# Shaping a minibinder against FlgC

The surface this binder covers is a mostly helical stretch of FlgC, a flagellar basal-body rod protein from Alphaproteobacteria. It mixes aliphatic and aromatic side chains with some polar and charged ones.

Target sequence: MSAIASIAVSGLNAATRRLEVSASNIANQRSTGTLPGANGTVPAGAPQAYKPLQVNQTDTSTGGTQTSLATTSPATVPVSDPQAPFADADGMVAAPNVDLAQEFIGQMVAKYSYAANLASLQADRDMTKALLDAKV

Starting binder, a helical design of 67 residues: SDEDEIIIELFEYLKEYLKEMEDPEEIEQIIKKLEENSDQLDEEEKEMLEEFLEQLREILKEKKEEQ

In silico complex, binder last:
Amino acid sequence: MSAIASIAVSGLNAATRRLEVSASNIANQRSTGTLPGANGTVPAGAPQAYKPLQVNQTDTSTGGTQTSLATTSPATVPVSDPQAPFADADGMVAAPNVDLAQEFIGQMVAKYSYAANLASLQADRDMTKALLDAKV
Amino acid sequence: SDEDEIIIELFEYLKEYLKEMEDPEEIEQIIKKLEENSDQLDEEEKEMLEEFLEQLREILKEKKEEQ
């Protein structure tokens, strides 16, 4: 695999990871749970709110990309839902800390990055094919 | 292009999501945040977003008229 192809593949993988994480955050943005107590824990058996993830991306010395996952901080915010059976005495629940607009913009950027890396991979393959076809 | 089709699908998902919202203020805040975060986009991406934002503003107008 050429260096150009290897860099493009790593970029495809990074873009795919960002899309997967963003899709999970959006799908679970209303998955509320019990507010943590003073010690930062939720009682055993109580529902836990979804904790959104973010992707950290670093460049490698070879020009490719590595990704890692971390939880968003803070992972949840209190919101009013007095009808929830797990709401506290003030009617509050823990809601995932997801910014929907930021997730959709991030998905746009990731989808364009995916397309750009795929185009680079295609161009590398087309150049290799042209060189091979020039042999008699 | 295939890139435009992928982005159009994302925009259609967001439109359906916003149509399910009952509070026009929530829709308005999402639109505002999309505009504020558009600086991450290049000029071609910004043009696509602006066309989409016009559609979201129509949804907002319809929701306000339902009140």

All structures and binding changes here are a computer model's predictions, not laboratory observations. Each step mutates the parent, the best design so far. Mutations are always in the binder, and three-letter names such as Phe104 belong to the target unless marked as the binder's.

## 1. Positions 11 and 34

What happens to binding with phenylalanine 11 to tyrosine and leucine 34 to glutamate? The phenylalanine rests on Met108, the leucine on Ala101 and Ile105.

Binding probably deteriorates, and the parent stays. No reliable pose emerges. Burying a charge or a hydroxyl against nonpolar residues could be responsible.

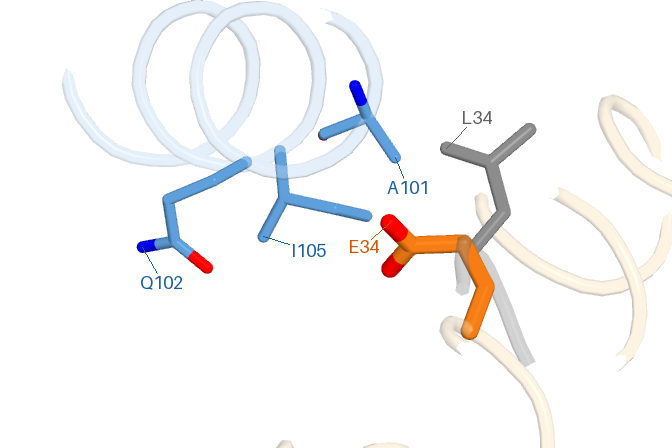
Leucine 34 to glutamate on the parent's pose near Ala101, Gln102 and Ile105, with the old side chain gray, the new orange and the target's residues blue. The close-ups each come from a single predicted structure, whose polar contacts are dashed; the text follows the consensus of the predictions, so the two can differ.

## 2. Position 6

Isoleucine 6 lies against Lys111. Does changing it to alanine weaken binding?

No, the model predicts stronger binding, and this becomes the parent. Alanine still touches Lys111, so the extra bulk seems unnecessary, though the contacts do not explain the gain.

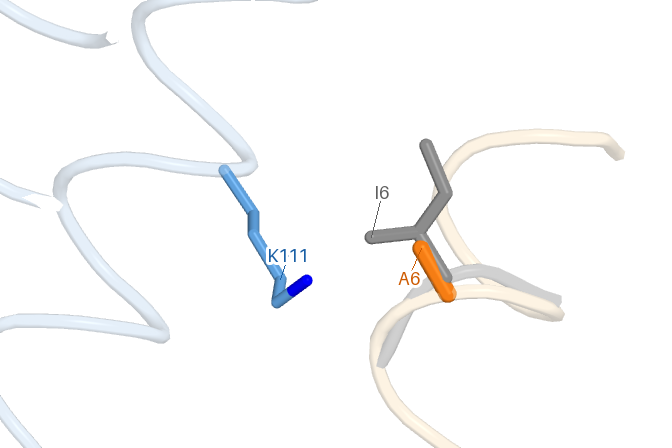
Isoleucine 6 to alanine beside Lys111.

## 3. Positions 7 and 17

Isoleucine 7 touches Met108, Lys111 and Tyr112. Tyrosine 17 hydrogen-bonds to Gln29 and Arg30 and leans on Arg30 and Leu100. What do isoleucine 7 to valine and tyrosine 17 to leucine do to affinity?

They raise predicted affinity, and both are kept. Valine holds the same partners, while leucine retains only Leu100. Those hydrogen bonds appear dispensable, but neither mutation can be credited alone.

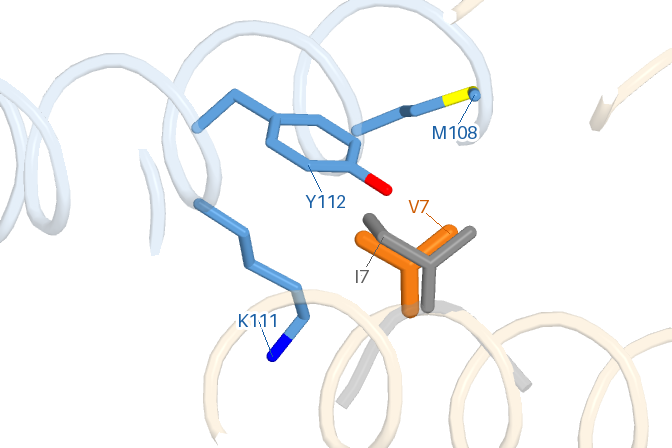
Isoleucine 7 to valine among Met108, Lys111 and Tyr112.

## 4. Positions 10 and 11

Leucine 10 reaches Phe104, Gln107, Met108 and Lys111, and phenylalanine 11 covers Phe104 and Met108. True or false: leucine 10 to alanine with phenylalanine 11 to glutamine would outperform the parent.

False, it is predicted to fall far short. The model cannot place it with confidence, perhaps because two neighboring hydrophobic contacts shrink at once.

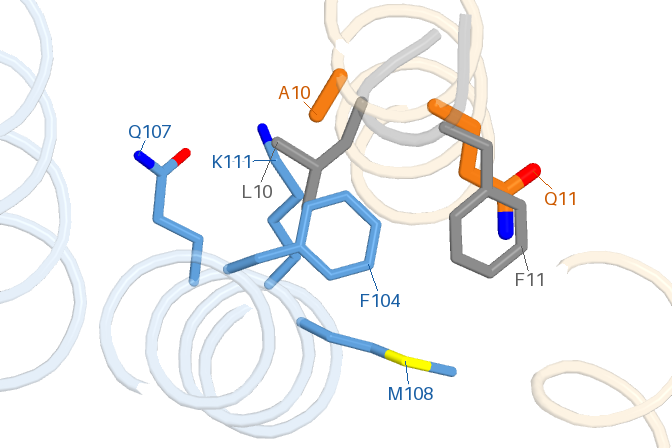
Leucine 10 to alanine and phenylalanine 11 to glutamine on the parent's pose, facing Phe104, Gln107, Met108 and Lys111.

## 5. Positions 33 and 41

Lysine 33 forms a salt bridge with Asp99 and touches Ala101, while leucine 41, in a loop, meets Ile105 and Met108. Do lysine 33 to tyrosine and leucine 41 to tryptophan make a weaker binder?

Yes, far weaker by prediction, with no dependable pose. Tyrosine cannot replace the positive charge, and tryptophan may crowd its site.

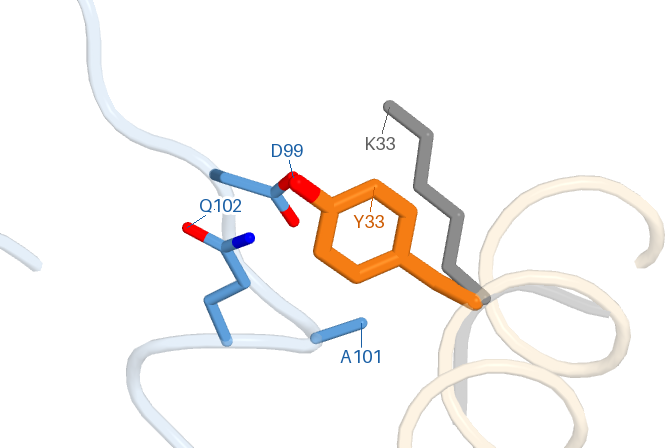
Lysine 33 to tyrosine on the parent's pose near Asp99, Ala101 and Gln102.

## 6. Positions 11 and 34

How does binding respond to phenylalanine 11 to aspartate and leucine 34 to phenylalanine? Both originals touch Phe104; the phenylalanine also meets Met108, the leucine Ala101 and Ile105.

It probably deteriorates sharply, and the pose becomes uncertain. A charge beside Phe104 may be costly, or the ring at 34 may not fit.

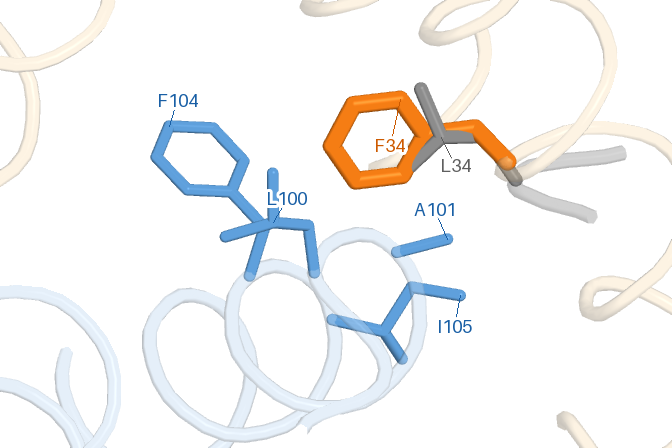
Leucine 34 to phenylalanine near Leu100, Ala101, Phe104 and Ile105.

## 7. Positions 11 and 48

Phenylalanine 11 sits on Phe104 and Met108, while methionine 48 only grazes Met108 and Tyr112. Do phenylalanine 11 to tyrosine and methionine 48 to phenylalanine weaken binding?

Yes, greatly, the model suggests. No convincing complex forms, possibly because two enlarged side chains compete for room near Met108.

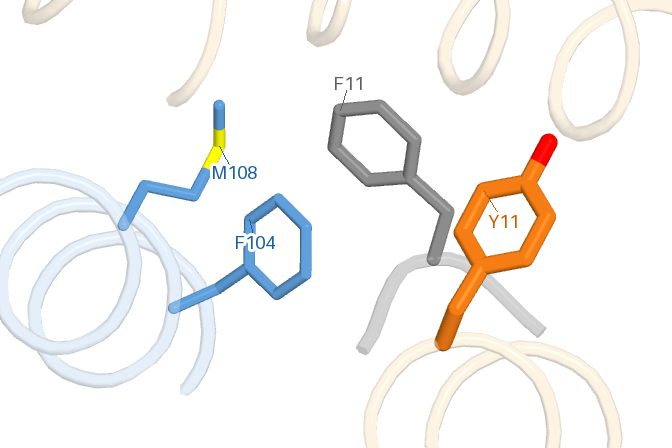
Phenylalanine 11 to tyrosine beside Phe104 and Met108.

## 8. Positions 11, 14 and 54

What do phenylalanine 11 to glutamine, leucine 14 to phenylalanine and glutamate 54 to proline do to affinity? Position 11 touches Phe104 and Met108, position 14 touches Leu100 and Phe104, and position 54 has no lasting target contact.

They raise computed affinity, and all three carry forward. Glutamine keeps Phe104, the new phenylalanine keeps both partners, and proline stays off the interface. The binder's Glu44 and Glu45 gain Tyr112 and Val109, respectively. The ring at 14 may offset the one lost at 11, though no mutation is isolated.

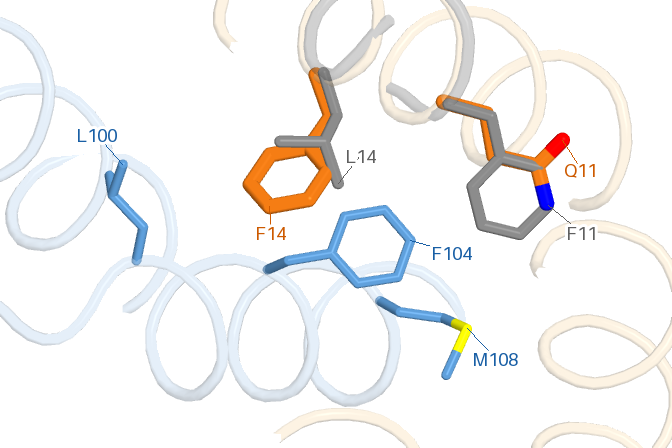
Leucine 14 to phenylalanine and phenylalanine 11 to glutamine by Leu100, Phe104 and Met108.

## 9. Position 3

Glutamate 3 rests on Tyr112 and Ala115. True or false: changing it to methionine would beat the parent.

False, it is expected to underperform. Methionine meets Leu19, Lys111 and Tyr114 instead, and the binder's Val7 loses Met108 and Tyr112, while its Asp4 loses a hydrogen bond to Tyr112. The first helix seems drawn toward another hydrophobic patch.

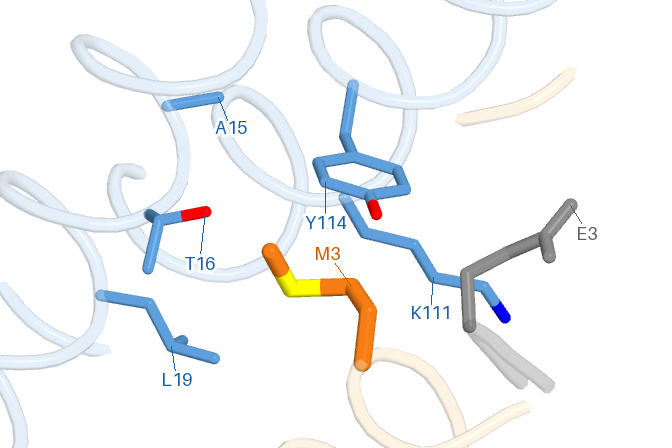
Glutamate 3 to methionine, with the parent laid onto the new pose, near Leu19, Lys111 and Tyr114.

## 10. Positions 13 and 34

Tyrosine 13 touches Ile26, and leucine 34 nestles among Ala101, Phe104 and Ile105. Do tyrosine 13 to serine and leucine 34 to histidine make a weaker binder?

Yes, much weaker in the model, which finds no trustworthy pose. Both mutations plausibly strip nonpolar cover from hydrophobic partners.

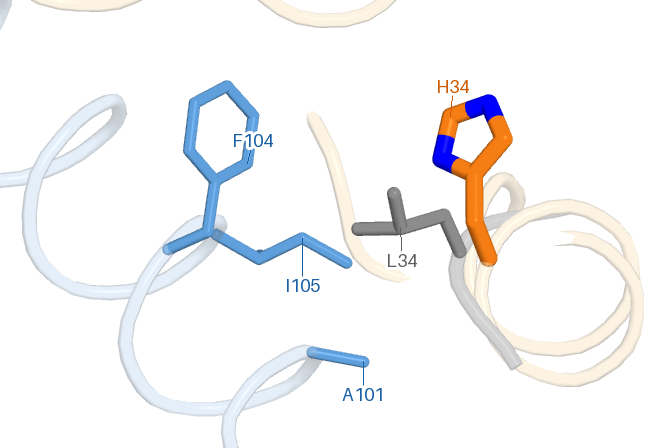
Leucine 34 to histidine on the parent's pose among Ala101, Phe104 and Ile105.

## 11. Positions 3 and 37

What happens with glutamate 3 to methionine plus asparagine 37 to aspartate? The glutamate touches Tyr112 and Ala115, and the asparagine hydrogen-bonds to Gln102.

Binding probably worsens. Aspartate keeps that bond and adds Ile105, but methionine again moves to Leu19, Lys111 and Tyr114. The recurring shift points to methionine as the likelier cause.

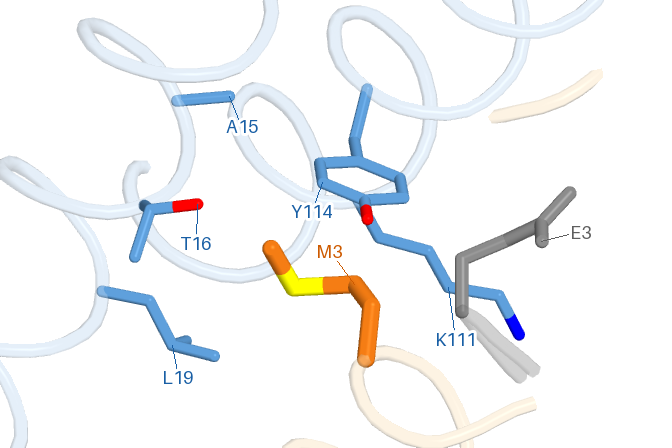
Glutamate 3 to methionine, with the parent laid onto this variant's pose, near Leu19, Lys111 and Tyr114.

## 12. Positions 3 and 52

Glutamate 3 lies on Tyr112 and Ala115, and phenylalanine 52 on Phe104. Does changing both to arginine weaken binding?

Yes, predicted binding drops steeply, and no pose is credible. Arginine may be repelled near Lys111 or suit the nonpolar Phe104 site poorly.

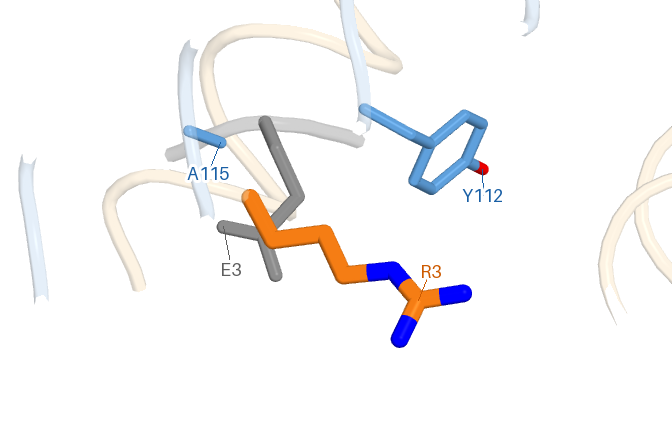
Glutamate 3 to arginine near Tyr112 and Ala115.

## 13. Positions 10 and 52

What do leucine 10 to asparagine and phenylalanine 52 to alanine do to affinity? Both originals touch Phe104, and the leucine also reaches Gln107, Met108 and Lys111.

They greatly lower modelled affinity and leave the placement unresolved. Phe104 presumably loses two hydrophobic partners together.

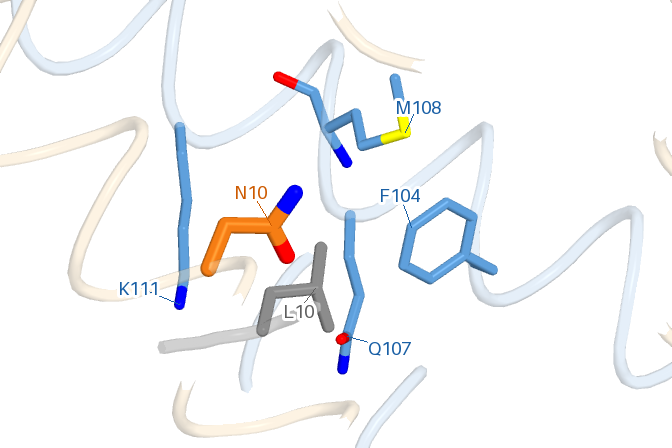
Leucine 10 to asparagine facing Phe104, Gln107, Met108 and Lys111.

## 14. Positions 41 and 45

Leucine 41 contacts Met108, and glutamate 45 contacts Val109 and Tyr112. True or false: leucine 41 to threonine with glutamate 45 to asparagine would outperform the parent.

False, it is predicted to trail badly. Threonine merely brushes Ile105, and asparagine moves to Met108. These shorter, polar side chains may cover the hydrophobic surface poorly.

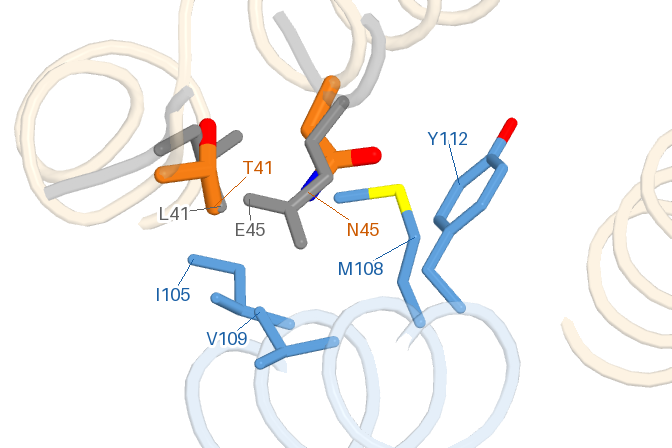
Glutamate 45 to asparagine and leucine 41 to threonine near Ile105, Met108, Val109 and Tyr112.

## 15. Position 10

Leucine 10 spans Phe104, Gln107, Met108 and Lys111. Does changing it alone to alanine make a weaker binder?

Yes, far weaker, by the model's estimate. Alanine retains only Lys111, while the binder's Gln11 loses Phe104 and its Glu3 and Asp4 lose Tyr112. In this parent, leucine apparently steadies the first helix.

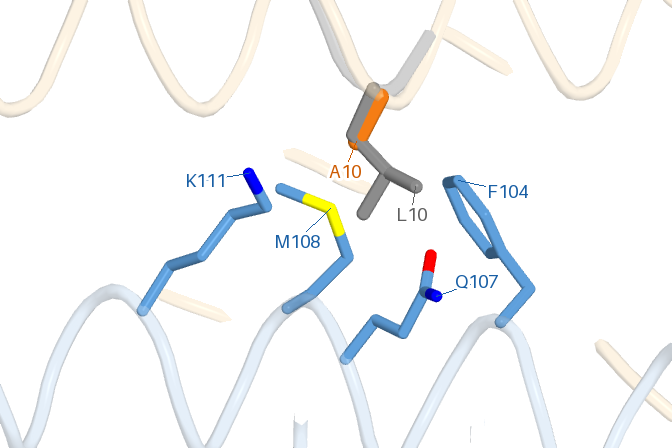
Leucine 10 to alanine facing Phe104, Gln107, Met108 and Lys111.

## 16. Positions 10 and 45

What happens when leucine 10 to alanine comes with glutamate 45 to leucine? The old leucine touches Phe104, Gln107, Met108 and Lys111, and the glutamate touches Val109 and Tyr112.

Binding probably improves, and both mutations are kept. Alanine makes only glancing contacts, the new leucine lies on Val109 and Tyr112, and the binder's Glu9 gains a salt bridge with Lys111. Comparison with step 15 credits leucine 45, which likely suits these hydrophobic partners better than a charge does.

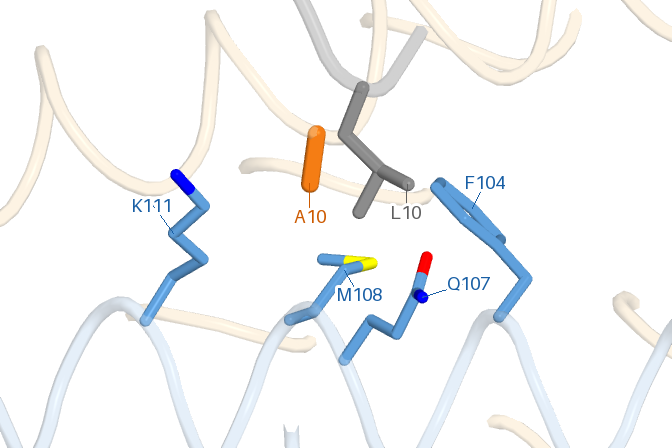
Leucine 10 to alanine in the double mutant, near Phe104, Gln107, Met108 and Lys111.

## 17. Positions 2, 44 and 49

Aspartate 2 skims Ala115, glutamate 44 rests on and hydrogen-bonds to Tyr112, and leucine 49 touches Met108. Do aspartate 2 to glutamine, glutamate 44 to aspartate and leucine 49 to arginine weaken binding?

Yes, severely, the model predicts, and it settles on no pose. Aspartate may fall short of Tyr112, and arginine may bury a charge against Met108.

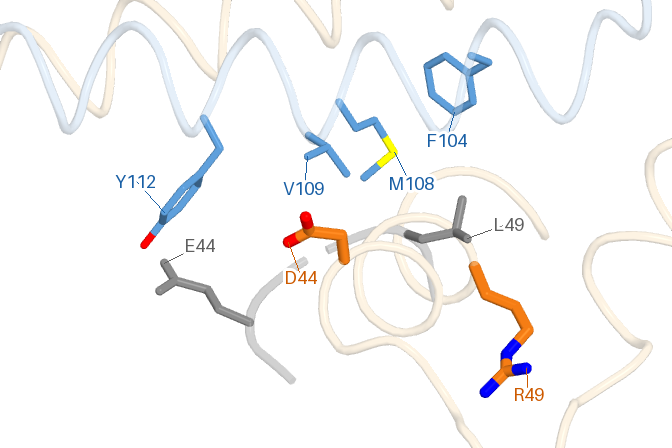
Glutamate 44 to aspartate and leucine 49 to arginine on the parent's pose near Phe104, Met108, Val109 and Tyr112.

## What FlgC wants from a binder

The best design comes from step 16 and combines the mutations of steps 2, 3, 8 and 16. It is predicted to bind far better than the start, with a confidently modelled interface.

Final binder: SDEDEAVIEAQEYFKELLKEMEDPEEIEQIIKKLEENSDQLDEELKEMLEEFLPQLREILKEKKEEQ

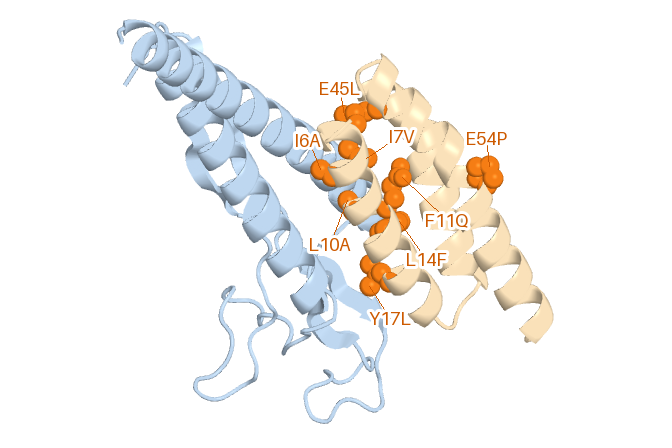
The final complex, with the target pale blue, the binder pale orange and side chains that differ from the start as orange spheres.

The predictions favor hydrophobic cover along the target helix from Leu100 to Tyr112. The binder's Phe14, Leu34 and Phe52 surround Phe104, its Leu17 meets Leu100, and its Leu41 meets Ile105. Its Val7 and Leu49 cover Met108, and its Leu45 lies on Val109 and Tyr112.

Around this core, the favored design pairs the binder's Lys33 with Asp99, its Glu9 with Lys111, its Asn37 with Gln102 and its Glu44 with Tyr112. Alanine suffices at binder position 6, and glutamine is tolerated at 11 in the design carrying phenylalanine 14.

The predictions disfavor methionine at binder position 3 and shrinking leucine 10 without leucine 45 to compensate. They also argue against charges at 11, 34, 49 and 52, although those were tried only alongside other mutations.